An arginine on a loop just ahead of a helix marks this site, offering a positive charge beside a run of largely nonpolar surface. It belongs to the N-terminal domain of glutathione S-transferase class-mu 26 kDa isozyme 7 from Fasciola hepatica, here the target of a 73-residue minibinder. Every structure and outcome below is a computational prediction, not a laboratory measurement.

Target: PAKLGYWKIRGLQQPVRLFLEYLGEEYEEHLYGRNDREKWLGDKFNMGLDLPNLPYYIDDKCKLTQSVAIMRYIADKHGMLG

Starting binder: DKAKAVNKFLDELEKELNKIYKDDAKKPGGKGSSFMDFFFGSDDPEYPSDDAMKVFEKEADVAEKLFEKLAKS

Structure prediction before any mutation:
């Protein structure tokens, strides 16, 4: 399944979550809470992200950041981007 | 059709998120108070501050409203 990462809030990942559910795609989340700053910093540069940031999205073909870019990629892989 | 509705949703989402970011950046005395400016201006990325949280909540609310429109289409 796809892997999502973000702070433990709705924020900019909320549209990604909703869109994946709309499309029926399974995903796992890694949520970083108020006390998880060091956990995020430890992960940040070790996941293979080109632009390390939150939110992130990882599947077997792509590792992306930036909420709108993630959304367009997901739409494209489902044949809905035109 | 579904792809057309998705494309419209994505266009509206991007537009509204950019508007929120730009409006936050215009606040007096608070230059660079947006999430992007705060993030790039700090060596230690942090869990969102109270002020940043308000922006993220607004962004999430807008995203949910636009998604509701998509889901009904």
């Amino acid at each position: 399944p796809a892997k999502l990462g973000y702070w433990k809030i709705r924020g900019l990942q909320q549209p990604v979550r909703l869109f994946l559910e709309y499309l029926g795609e399974e995903y796992e989340e890694h949520l970083y809470g108020r006390n998880d700053r060091e956990k995020w910093l430890g992960d940040k540069f070790n996941m293979g992200l080109d632009l390390p940031n939150l939110p992130y999205y990882i599947d077997d073909k792509c590792k992306l950041t930036q909420s709108v870019a993630i959304m367009r990629y997901i739409a494209d892989k489902h044949g809905m981007l035109g | 059709d579904k792809a057309k509705a998705v494309n419209k949703f994505l266009d509206e989402l991007e537009k509204e998120l950019n508007k929120i970011y730009k409006d936050d950046a215009k606040k007096p005395g608070g230059k660079g108070s947006s999430f992007m400016d705060f993030f790039f201006g700090s060596d230690d990325p942090e869990y969102p501050s109270d002020d940043a949280m308000k922006v993220f909540e607004k962004e999430a609310d807008v995203a949910e409203k636009l998604f509701e429109k998509l889901a009904k289409s």

That arginine is the target's R10, and the binder's third helix meets it with D61 and E64. The first helix lies across target M71, R72 and M80, while a binder loop covers target W7. Each mutant edits the binder and is compared with the working design, the best so far.

## Mutant 1

Y47H+E57D+E64V greatly reduces predicted binding. In the loop, histidine keeps only target R34 of the tyrosine's three partners, losing W7 and G33. Valine cannot reproduce E64's salt bridge to target R10 or its hydrogen bond to Q14. Binder D57 picks up a bridge to that arginine, but the pose shifts, and either loss could be responsible.

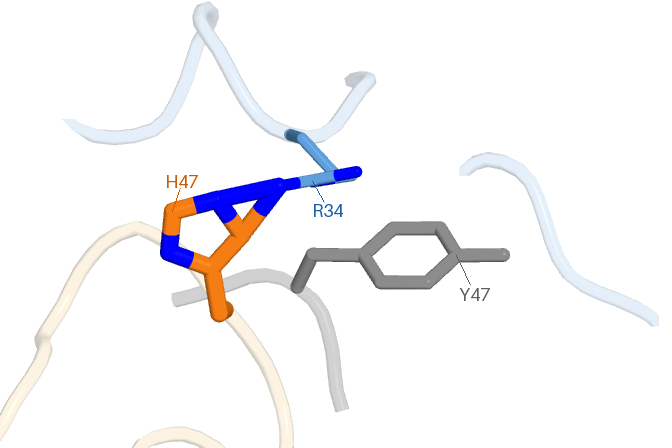
Y47H beside target R34, with the old side chain gray, the new one orange and the target blue. In every panel, a dashed line is a polar contact in that particular model; the text goes by what most predictions agree on, which may be fewer bonds.

## Mutant 2

With V6Q+A60S+A71K, predicted affinity falls sharply. No reliable pose emerges, so only the old contacts offer clues. Binder V6 sits against target F19 and M80, and A60 against target R10, G11 and Q14; polar replacements may fit these spots poorly. Binder A71 only grazes target Y22.

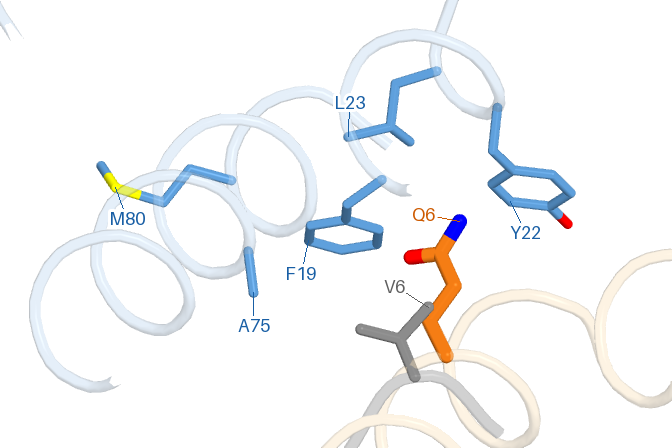
V6Q among target F19, Y22, L23, A75 and M80.

## Mutant 3

K2R+D44S+F56L improves predicted binding and becomes the working design. Arginine keeps the lysine's packing on target Y22 and M80 and adds hydrogen bonds to Y22, including its backbone. Leucine in the third helix retains target L12 but gives up I9, and binder S44 makes only glancing contact. The new hydrogen bonds may help, though no edit is tested alone.

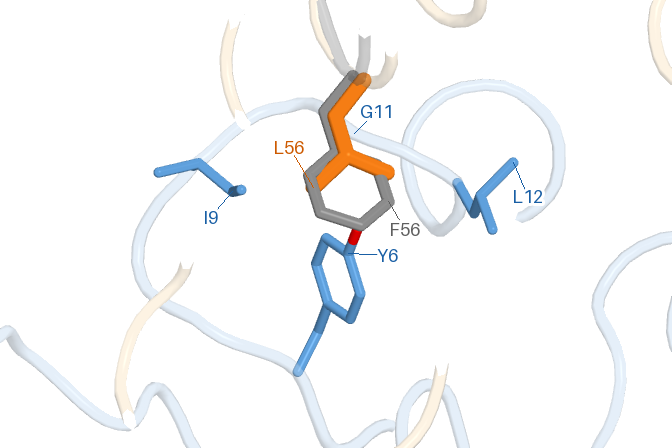
F56L near target Y6, I9, G11 and L12.

## Mutant 4

F38H+E46F+E59F leaves predicted binding essentially unchanged. Binder F46 still lies against target R37 but forfeits the salt bridge, while F59 extends its contact from target L12 to P15. Position 38 stays off the interface. The working design is retained.

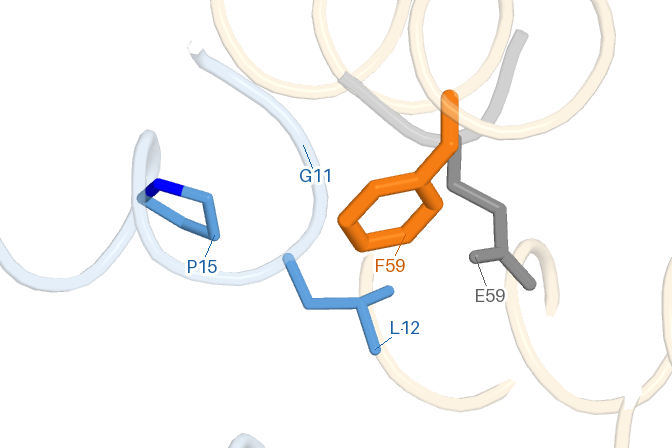
E59F with target G11, L12 and P15.

## Mutant 5

R2L+L10D+D61Y is predicted to be very harmful. The complex cannot be modelled with confidence. The edits remove the hydrogen bonding to target Y22, put a charge where leucine meets target M71, and take away an acidic partner of target R10. Their separate costs are unknown.

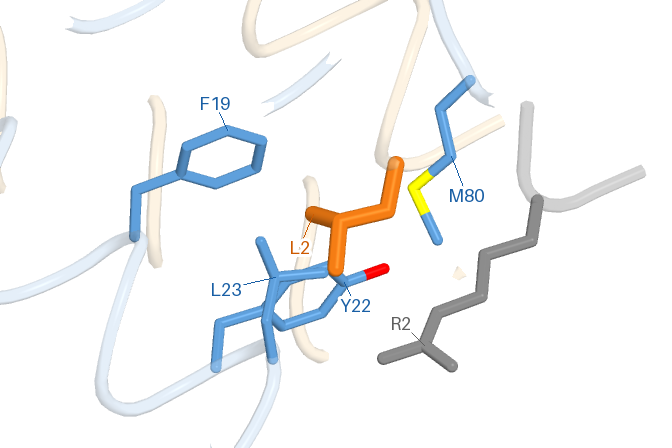
R2L overlaid on the earlier pose, near target F19, Y22 and M80.

## Mutant 6

D43N+E59F+E64D is predicted to be harmless, but does not displace the working design. The shorter acid at binder position 64 still bonds to target R10 and Q14, though it packs less. Binder N43 turns a salt bridge with target K44 into a hydrogen bond, and F59 again spreads onto target P15.

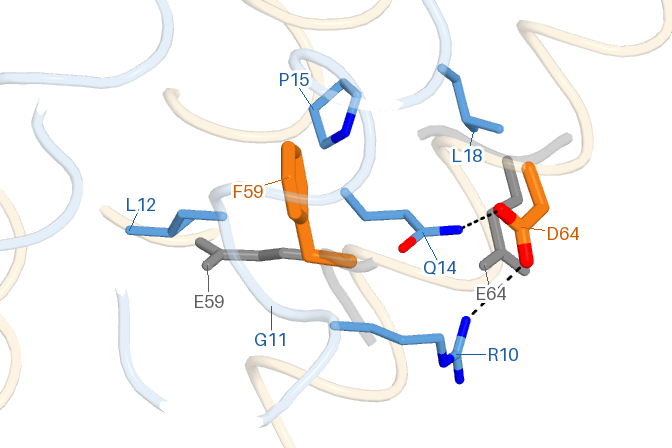
E64D and E59F with target R10, L12, Q14 and P15.

## Mutant 7

Predicted binding is weaker with D43Y+P48Y+L70Y. Binder Y43 exchanges the bridge to target K44 for packing on R37, and Y48 hydrogen-bonds to target W7. The pose moves, however: binder Y47 loses target W7 and G33, and Y70 abandons the leucine's contacts with target F19 and Y22. The new bonds apparently cannot repay the lost packing.

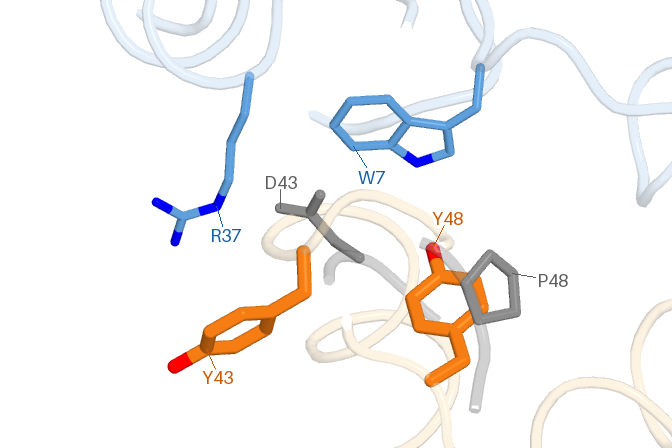
D43Y and P48Y near target W7 and R37.

## Mutant 8

The predicted effect of N7S+E57S+E64Y is negative. Serine seems too short to make the hydrogen bonds from binder N7 to the backbone of target M80 and G82. Binder Y64 rests on target L18 but loses R10 and Q14, even as S57 gains a hydrogen bond to that arginine.

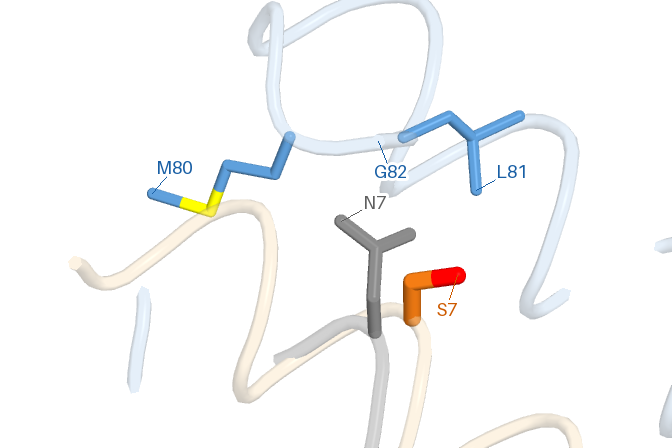
N7S beside target M80, L81 and G82.

## Mutant 9

Predicted affinity holds roughly steady with R2I+E14D+E59V, and the edits are set aside. Binder D14 preserves the salt bridge to target R72 while losing V68, and V59 still covers target L12. Isoleucine drops the hydrogen bonds to target Y22, which suggests they are not essential.

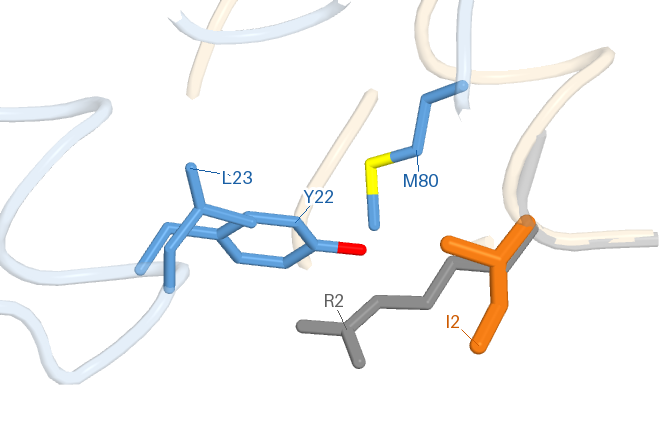
R2I near target Y22, L23 and M80.

## Mutant 10

Predicted affinity rises with P45D+E46F+F67M, and all three edits enter the working design. Where proline hardly reaches the target, binder D45 forms a salt bridge with target K44, packs on L41 and makes a backbone hydrogen bond to R37. Flexible M67 adds target F19 to the phenylalanine's contacts with L18 and Y22. E46F again trades a salt bridge for packing alone; since it brings no evident gain in mutant 4, its companions are the likelier contributors.

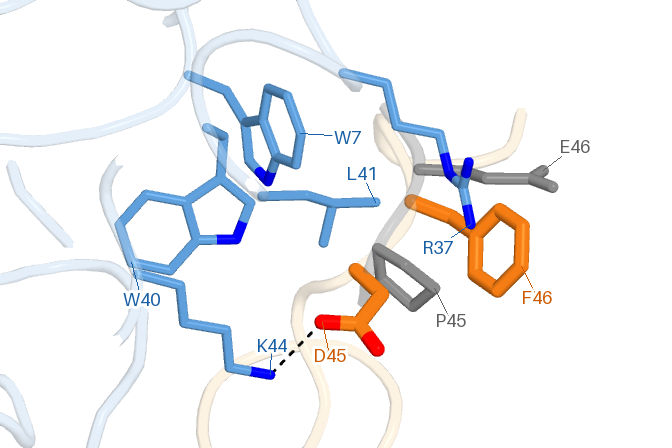
P45D and E46F with target R37, L41 and K44.

## Mutant 11

L13Y+D45N+A63E reduces predicted binding. The tyrosine in the first helix adds contact with target V68 and a hydrogen bond to S67, yet contacts elsewhere with target G11 and L12 slip. Binder N45 offers target K44 a hydrogen bond in place of charge pairing, and E63 sets an acid against nonpolar target P15. Either may contribute, as may the tyrosine's bulk.

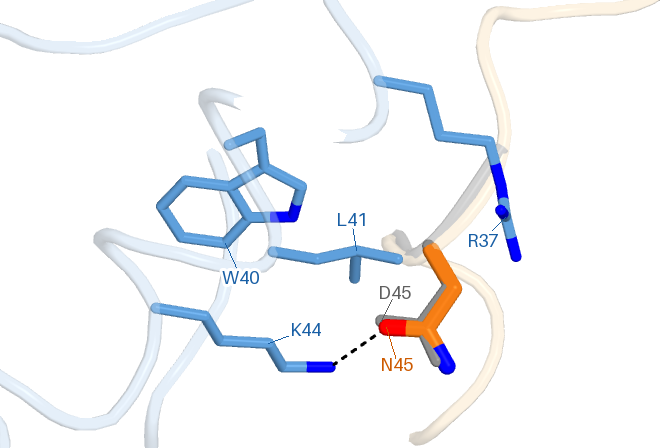
D45N with target R37, L41 and K44.

## Mutant 12

For L13G+Y47Q+E57I, predicted binding is far weaker. No dependable pose is found. Glycine removes the side chain covering target P15 and M71 and may destabilize the first helix, while glutamine removes the ring lying on target W7, G33 and R34. Binder E57 has little contact to lose.

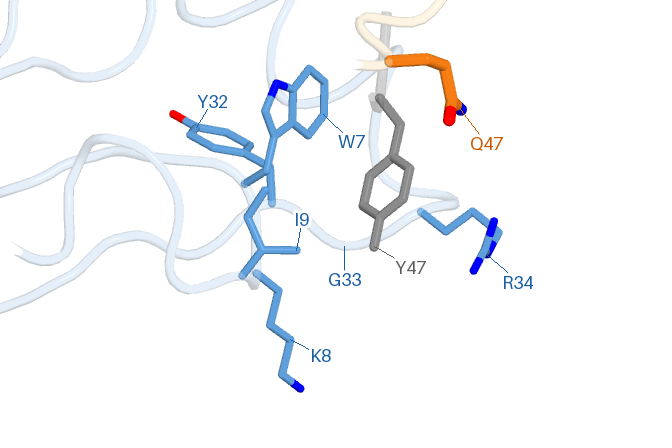
Y47Q overlaid on the earlier pose, near target W7, G33 and R34.

## Mutant 13

F40Y+E59A+E64K makes little difference to predicted binding, so the working design stands. Binder K64 loses the bonds to target R10 and Q14, and A59 scarcely reaches target L12. Binder Y40 gains a backbone hydrogen bond to target N53 and packs on Q66. That may compensate, but the contacts do not settle why the charge reversal is tolerated.

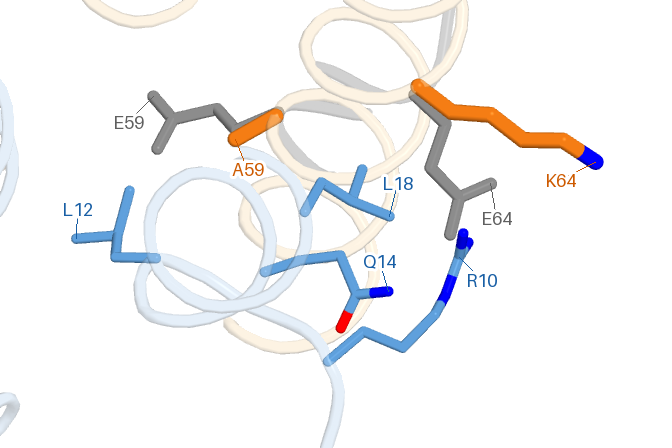
E64K and E59A with target R10, L12, Q14 and L18.

## Mutant 14

With F40Q+S42K+E64D, predicted binding is about unchanged, and nothing is carried forward. Aspartate once more preserves the bonds to target R10 and Q14. Binder Q40 makes backbone hydrogen bonds to target N53 and Q66, and K42 finds no lasting partner.

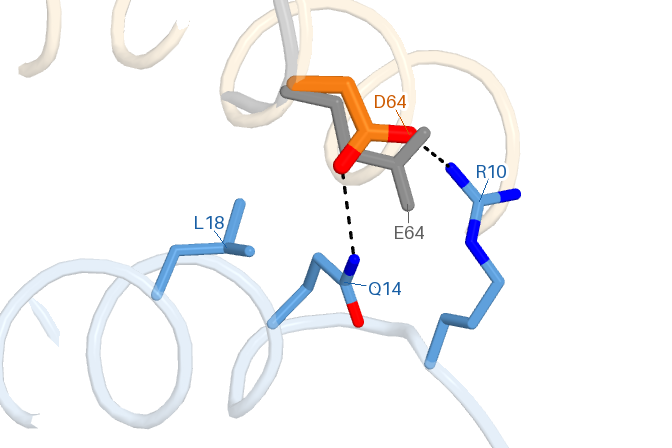
E64D beside target R10, Q14 and L18.

## Mutant 15

R2I+F46V+A60L has a strongly negative predicted effect. Binder I2 loses target Y22, and V46 barely reaches target R37. Binder L60 loses target G11, while neighboring D61 loses its bridge to target R10. Because R2I is tolerated in mutant 9, crowding at position 60 or lost packing at 46 is the more plausible cause.

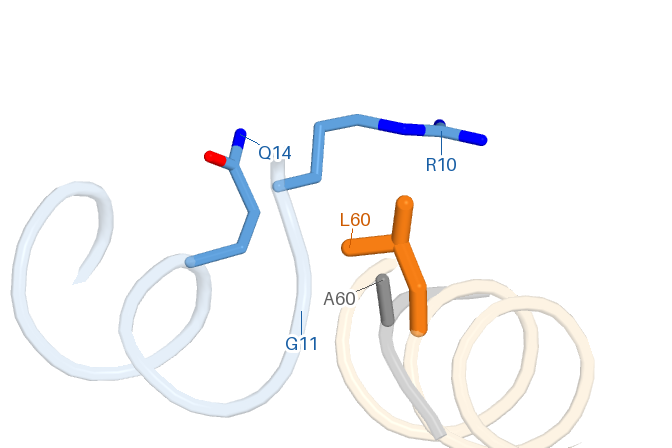
A60L against target R10, G11 and Q14.

## Mutant 16

Predicted affinity falls with D43A+S44E+E64M. Binder E44 keeps the backbone hydrogen bond to target W40 but replaces the serine's hydrogen bond to N53 with packing on N53 and L54. Methionine gives up the bonds to target R10 and Q14, and position 43 has no stable contact either way. The lost polar bonds may together explain the decline.

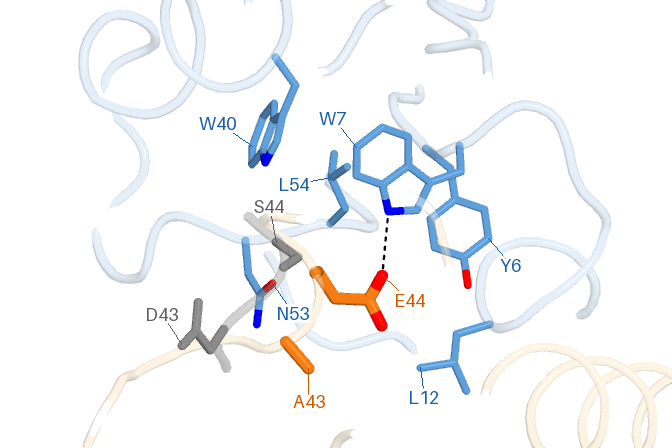
S44E and D43A near target W40, N53 and L54.

## What the target wants

The best design is mutant 10, carrying K2R+D44S+P45D+E46F+F56L+F67M. Its interface is modelled with confidence, and its predicted binding is far stronger than that of the starting binder.

Final binder: DRAKAVNKFLDELEKELNKIYKDDAKKPGGKGSSFMDFFFGSDSDFYPSDDAMKVLEKEADVAEKLMEKLAKS

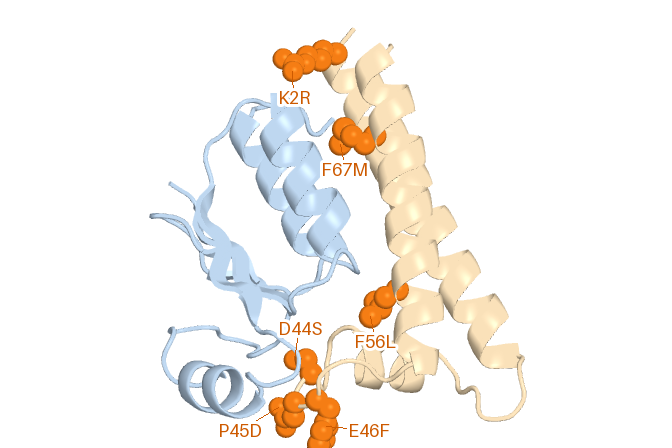
The final complex, with the target pale blue, the binder pale orange and the changed side chains as orange spheres.

Since the edits come in groups, these preferences are inferences. On the first helix, the predictions favor nonpolar V6, L10 and L13 against target F19, M80, M71 and P15, with N7 bonding to the target backbone and acids at 11 and 14 facing target R72. In the loop, they favor D45 opposite target K44 and Y47's aromatic ring over target W7.

On the third helix, they favor a small alanine at 60, an acid at 61 for target R10, and nonpolar residues at 56, 67 and 70. Glutamate or aspartate suits position 64, although one mutant tolerates lysine there. Position 59 accepts varied side chains.

The changes to avoid are those that accompany weaker predicted binding: polar residues or glycine in the first helix's nonpolar face, loss of the tyrosine at 47, anything larger than alanine at 60, and hydrophobic replacements at 64.